Designing a minibinder against a Bacteroidota cAMP-binding domain

This site asks a binder to cover nonpolar side chains spread over helices and strands while accommodating the polar groups that lie among them. The target is a Bacteroidota cAMP-binding domain, from either CRP or a regulatory subunit of cAMP-dependent protein kinases, and the binder is a 63-residue helical protein. All structures and changes in binding described here come from computation, not experiment.

Target sequence: MTEFISIIQNVSRFITLTREEELLFTSLLRMQKVRKKQFIVQPEYVCQYRTYIATGALRSYFMGNDGQEYTIALAVDDWWISDFTSYIYQEPATLFVEAMENSTLIQISYQNEQMLYEKLPKFERFFRLHSQRGAAAIQKRMLGSISKTAEERYEEMQKKYPQFLQRFPQYVIASYLGMTTQFLSRIRNQKLK

Starting binder: FDLERILKAIEKQPDIANLKHLAKQFGIYLRSNGDFFSPDEKAQLEEVYEILVEEIERRERES

Predicted starting complex, target first:
Amino acid sequence: MTEFISIIQNVSRFITLTREEELLFTSLLRMQKVRKKQFIVQPEYVCQYRTYIATGALRSYFMGNDGQEYTIALAVDDWWISDFTSYIYQEPATLFVEAMENSTLIQISYQNEQMLYEKLPKFERFFRLHSQRGAAAIQKRMLGSISKTAEERYEEMQKKYPQFLQRFPQYVIASYLGMTTQFLSRIRNQKLK
Amino acid sequence: FDLERILKAIEKQPDIANLKHLAKQFGIYLRSNGDFFSPDEKAQLEEVYEILVEEIERRERES
């Protein structure tokens, strides 16, 4: 029960739960510990779970035909991450989702989410609102990155998410910011002087 | 969002490698999240994507 406090608080930012509703919700969840470099989603397999990060750091990325990794999302404690298109439509994933450190995850299966909606319809509102805010944030990042230099993108990330630099390796950060690892290293060295 | 401002920002990006990476990420984001946008938002983002690709191709022809 203590291990579910963080996901309940996360959900409670959007909807109000009684104690009985919390117990029903958490009865449909599973805890999963994953090791650094473990995949929770791999291409060609259907993403079976929505994933909440109780503690840890994960990334999602696309492997291009050129052998390049295109980092799509970085997620830390109190965030959600998956291949959401694969999960929502129950179709094979196109992204990898990988633990970047030892992590404790809380997951709901697609089947248990449908049962959750039948028993507690307010969770339809939660996931809709959560998804809309996520899409808005992604759109803002996509459009904002076009008008900014590589250095400005680095500074914004450092200000908004200072923990990313310690929790993710440089090549992942560089991919996320749309720059080479060499250029990121130069920016970081200049800032440390 | 202001499409004309975005067009000018694309033209001002000095590094084609950055534009190529952004265009790839843009395409992946649209594929992974496109159904969460309204039809109008999706159409606008697809237009930005096309402009990114066109600018990259223009620079490659001229280099």

Each mutant is made from the current lead, initially the starting binder, and compared with it. All mutations are in the binder.

1. F26W enlarges an aromatic residue in binder helix 2 that rests on target M142, L143 and I146. Predicted binding is much stronger, and the mutant becomes the current lead. W26 keeps those contacts and adds hydrogen bonds to target S145 and the M142 backbone. The indole probably suits this patch because it combines a broad nonpolar face with a hydrogen-bond donor.

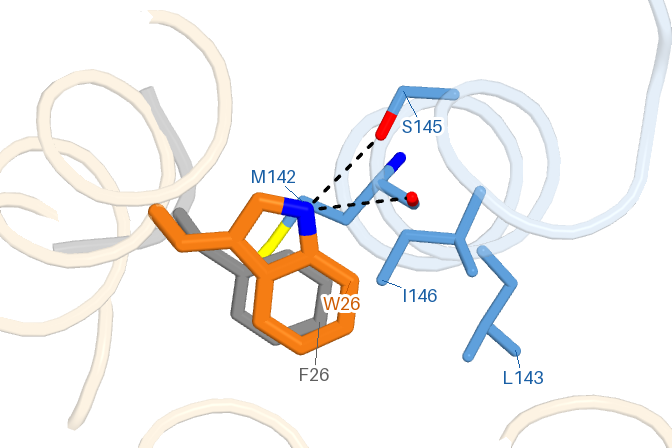
F26W, with the old side chain in gray, the new one in orange, and target M142, L143, S145 and I146 in blue. In every panel, a dashed line is a polar contact in that particular model; the text follows the consensus of the predictions, so the two can differ.

2. I28F/F37M/L52H changes three hydrophobic contacts: I28 touches target F62, Y70 and I72, F37 touches target A135, I138 and Q139, and L52 touches target I146. The mutant is expected to be a far weaker binder. It cannot be placed reliably on the target, so contacts cannot explain the loss, and no single mutation can be blamed.

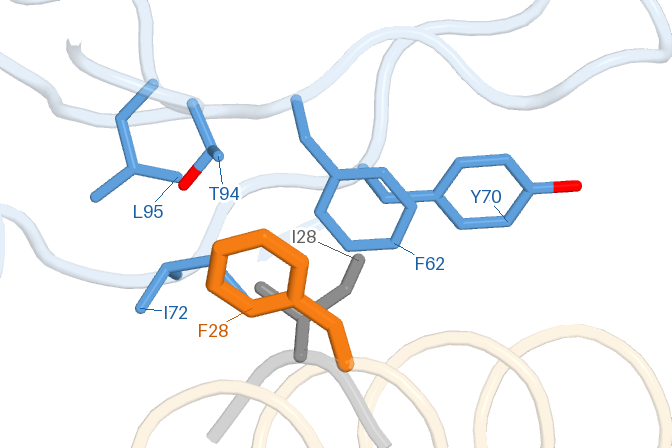
I28F beside target F62, Y70, I72, T94 and L95.

3. L45A shortens a residue in binder helix 3 that lies against target Q139 and L143. Predicted affinity is much lower. A45 makes no consistent target contact, and binder W26 loses both hydrogen bonds, suggesting that the leucine helps seat the binder along the target helix.

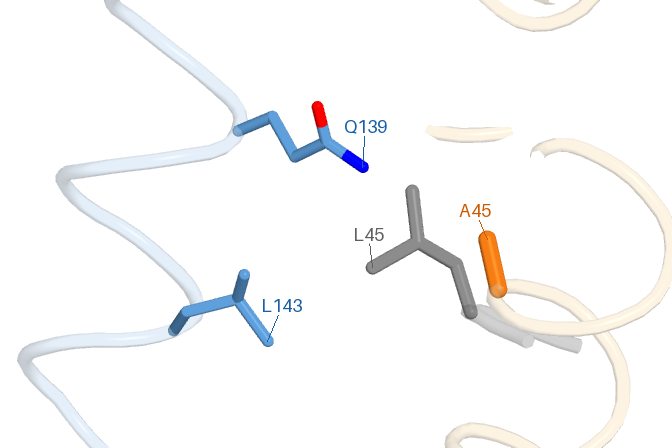
L45A with target Q139 and L143.

4. E41L replaces an acidic side chain in binder helix 3 that contacts target Q139. The mutant underperforms in silico. L41 still touches Q139, but binder F37 and L45 no longer do, so the leucine may disturb its neighbors' packing.

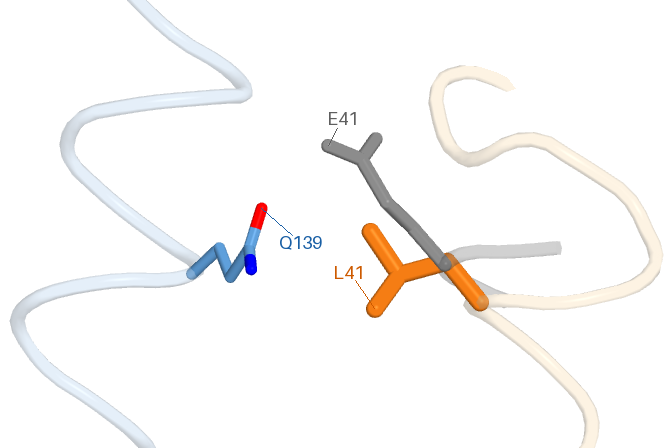
E41L next to target Q139.

5. Q25M/I28V/S32T alters binder helix 2. Q25 hydrogen-bonds to the backbone of target T71 and S175, I28 touches target F62, Y70 and I72, and the S32 backbone bonds to target T85. The combination is predicted to be advantageous, and all three mutations carry forward. M25 trades its hydrogen bonds for packing against target Y70 and I72, V28 retains target F62 and I72, and T32 keeps its bond while reaching target T94 and L95. Added nonpolar contact may explain the gain, though the individual contributions are not separated here.

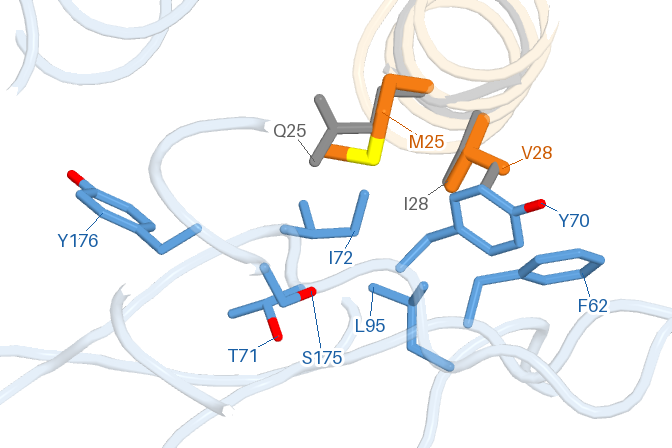
I28V and Q25M among target residues including F62, Y70, T71, I72 and S175.

6. I6F/D35Q/F36M spans two binder helices. I6 touches target L143 and I146, D35 hydrogen-bonds to target Y89, and F36 sits on target F84 and I88. Predicted binding is weaker. F6 adds target S147, Q35 moves its hydrogen bond to target T85, and M36 shifts to target S131, G134 and A135. Losing the bond to Y89 could matter, but any of the three mutations may be responsible.

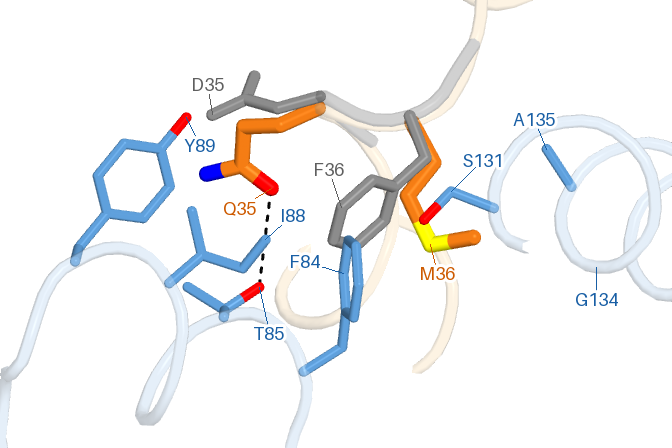
F36M and D35Q with target F84, T85, I88, Y89, S131, G134 and A135.

7. F36L exchanges the ring at the end of binder helix 2, which contacts target F84 and I88, for a branched side chain. This mutant outperforms the current lead in silico and replaces it. L36 keeps target F84 and gives up I88 for S131 and A135, while the backbone of binder R31 gains a hydrogen bond to target T85. Leucine may fit more neatly between the two target helices.

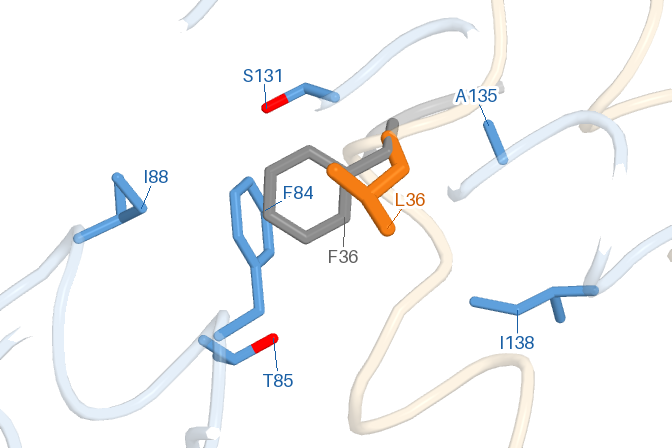
F36L near target F84, I88, S131 and A135.

8. Y29F removes the hydroxyl from a tyrosine in binder helix 2 that contacts target I72, I138 and M142 and hydrogen-bonds to target R141 and the I72 backbone. Predicted affinity is lower. F29 lies against target I138, Q139 and M142 without either bond, and binder W26 loses its hydrogen bonds too. The hydroxyl appears to hold the ring in place between the target's strand and helix.

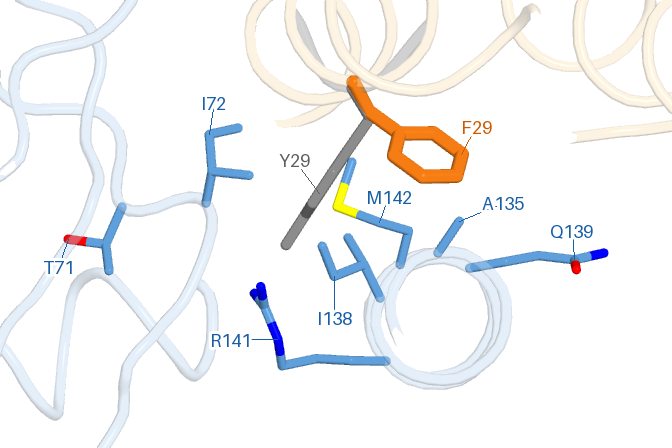
Y29F with target I72, I138, Q139, R141 and M142.

9. F1H puts a smaller, more polar ring at the binder's N-terminus, where F1 touches target L143. The result is expected to be a weaker binder. H1 still reaches L143, while binder L36 loses contact with target S131. Histidine is probably a poorer partner for the nonpolar target leucine.

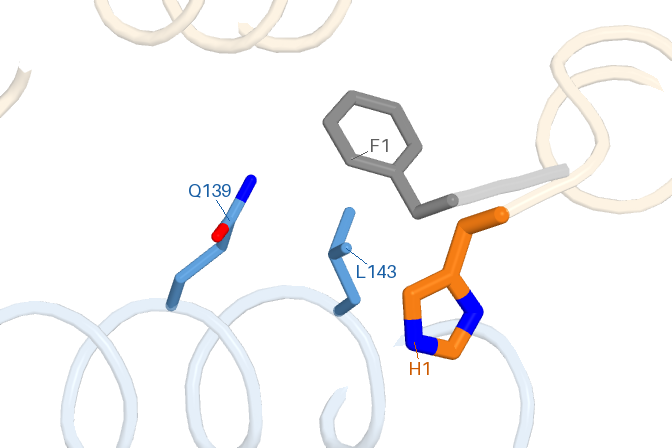
F1H beside target Q139 and L143.

10. M25V places a short, branched side chain in binder helix 2, where methionine leans on target Y70. The mutation is predicted to be severely damaging. V25 touches target Y70 and M142, and binder K24 gains a salt bridge to target D66, but binder F1, I6 and L22 lose target L143, I146 and S145, respectively. Valine may shift how the binder sits, and it is also less favorable in a helix.

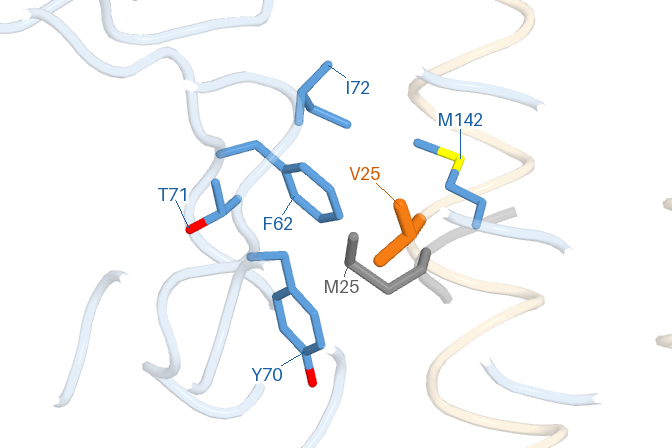
M25V with target F62, Y70, T71, I72 and M142.

11. V28I restores the starting residue at a binder position facing target F62 and I72. Predicted binding is essentially unchanged, and the current lead keeps valine. I28 regains target Y70 without evident benefit. Either side chain seems adequate, which suggests that the gain in mutant 5 comes from Q25M, S32T or both.

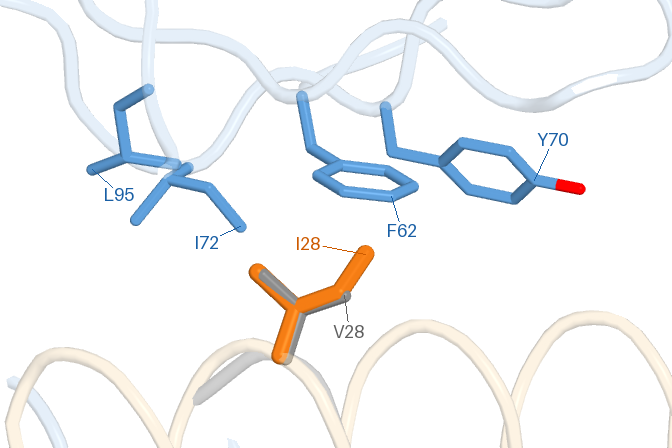
V28I alongside target F62, Y70, I72 and L95.

12. F37N substitutes a small amide for the binder loop residue that covers target A135, I138 and Q139. Predicted affinity is far lower. N37 only grazes A135 and Q139, and binder W26 loses its hydrogen bonds. The phenyl ring probably supplies a hydrophobic anchor that also steadies the rest of the interface.

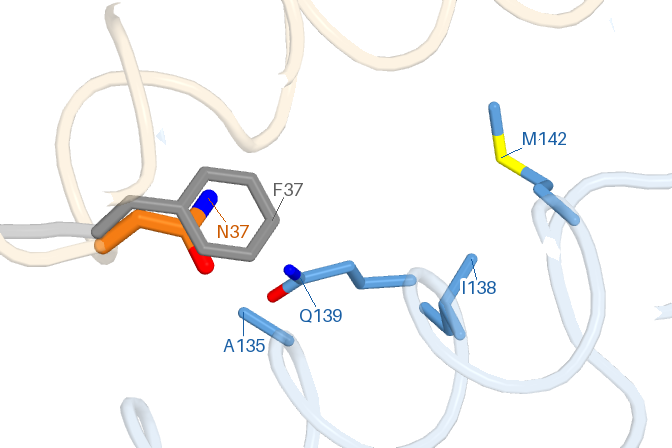
F37N with target A135, I138, Q139 and M142.

13. F1Q replaces the binder's terminal ring, which lies on target L143, with a flexible polar side chain. The mutant underperforms in silico. Q1 has no lasting contact with the target, and binder L36 again loses target S131. Together with F1H, this points to a preference for a hydrophobic first residue.

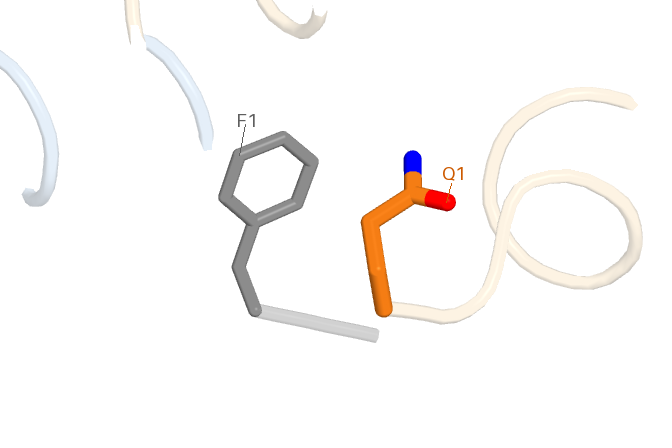
F1Q, with the old binder overlaid on the new pose and no target residue near enough to draw.

14. Y29F/N33M/F37L changes three binder residues that all touch target I138. Y29 also bonds to target I72 and R141, and F37 also covers target A135 and Q139. Predicted binding is much weaker. F29 makes no hydrogen bonds, M33 contacts target I72 and I138, and L37 reaches only target A135. Y29F is already unfavorable alone, and reduced coverage at position 37 may add to the cost, while the effect of N33M is unresolved.

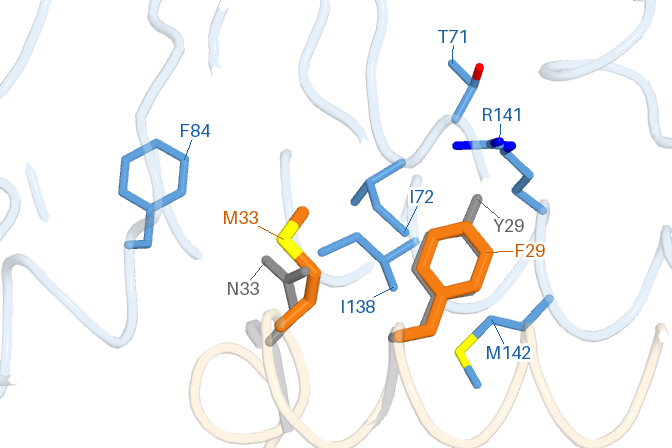
Y29F and N33M among target T71, I72, F84, I138, R141 and M142.

15. R5E/L22W/R31K affects binder helices 1 and 2. R5 has no consistent target contact, L22 touches target S145 and I146, and the R31 backbone bonds to target T85. The set is predicted to be damaging. E5 stays off the target, W22 keeps target I146 and bonds to the S145 backbone, and K31 retains its bond and adds target T94. Binder L52 loses target I146, perhaps crowded out by W22, although the other mutations could also contribute.

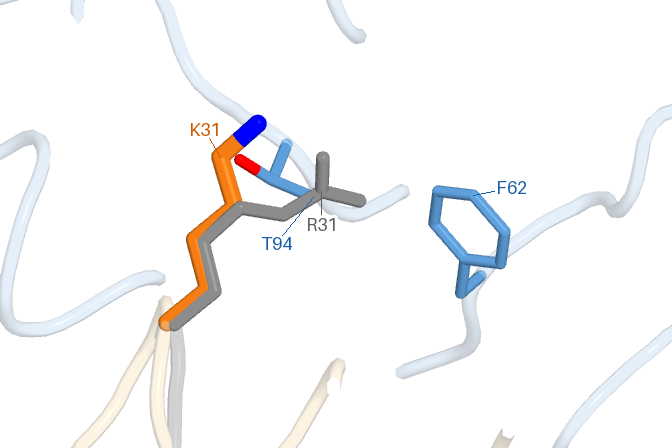
R31K near target F62 and T94.

16. N33R introduces a long, charged side chain in binder helix 2, where asparagine touches target I138. The mutant is expected to be a much weaker binder. R33 contacts target F84 and I138, but binder R31 loses its bond to target T85, and binder T32 and I6 lose target T94 and L143, respectively. This largely nonpolar spot probably accommodates arginine's bulk and charge poorly.

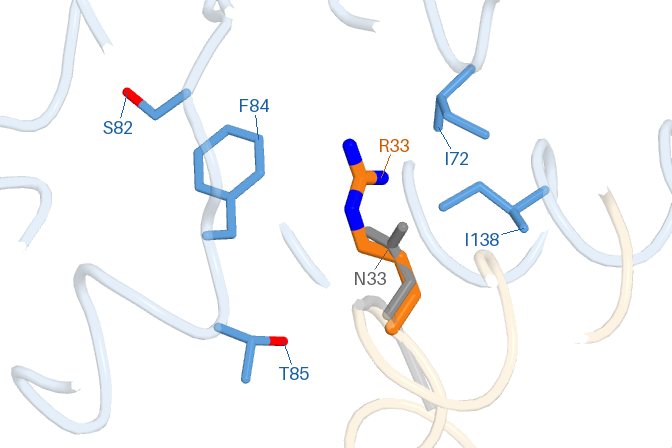
N33R with target I72, S82, F84, T85 and I138.

The best design overall is mutant 7, which carries Q25M/F26W/I28V/S32T/F36L relative to the start. Its predicted binding is much stronger than that of the starting binder, and its interface is modelled with confidence.

Final binder: FDLERILKAIEKQPDIANLKHLAKMWGVYLRTNGDLFSPDEKAQLEEVYEILVEEIERRERES

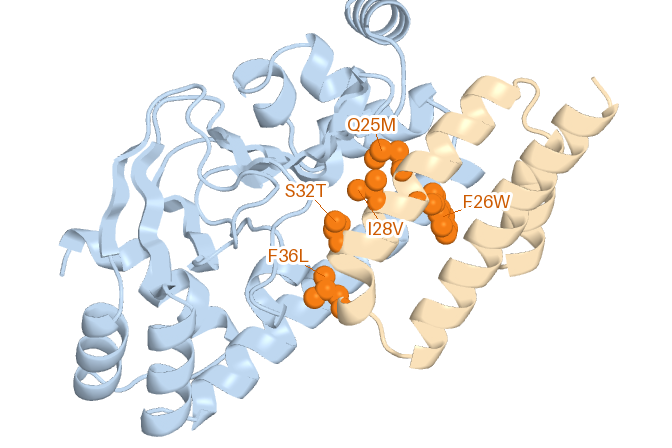
The final complex, with the target in pale blue, the binder in pale orange, and side chains that differ from the start as orange spheres.

The predictions favor an interface carried by binder helix 2, with two aromatic residues that both pack and form hydrogen bonds: tryptophan at 26 against target M142 and S145, and tyrosine at 29 between target I72 and R141. Along that helix, they favor leucine at 36, valine or isoleucine at 28, and methionine at 25 together with threonine at 32. Hydrophobic support comes from binder F37 over target A135 and I138, binder L45 beside target Q139, and binder F1 on target L143.

The changes predicted to cost the most on their own are valine at binder position 25, arginine at 33, asparagine at 37 and alanine at 45. The predictions also discourage removing the hydroxyl at 29, placing a polar residue at 1, or exchanging the glutamate at 41 for leucine.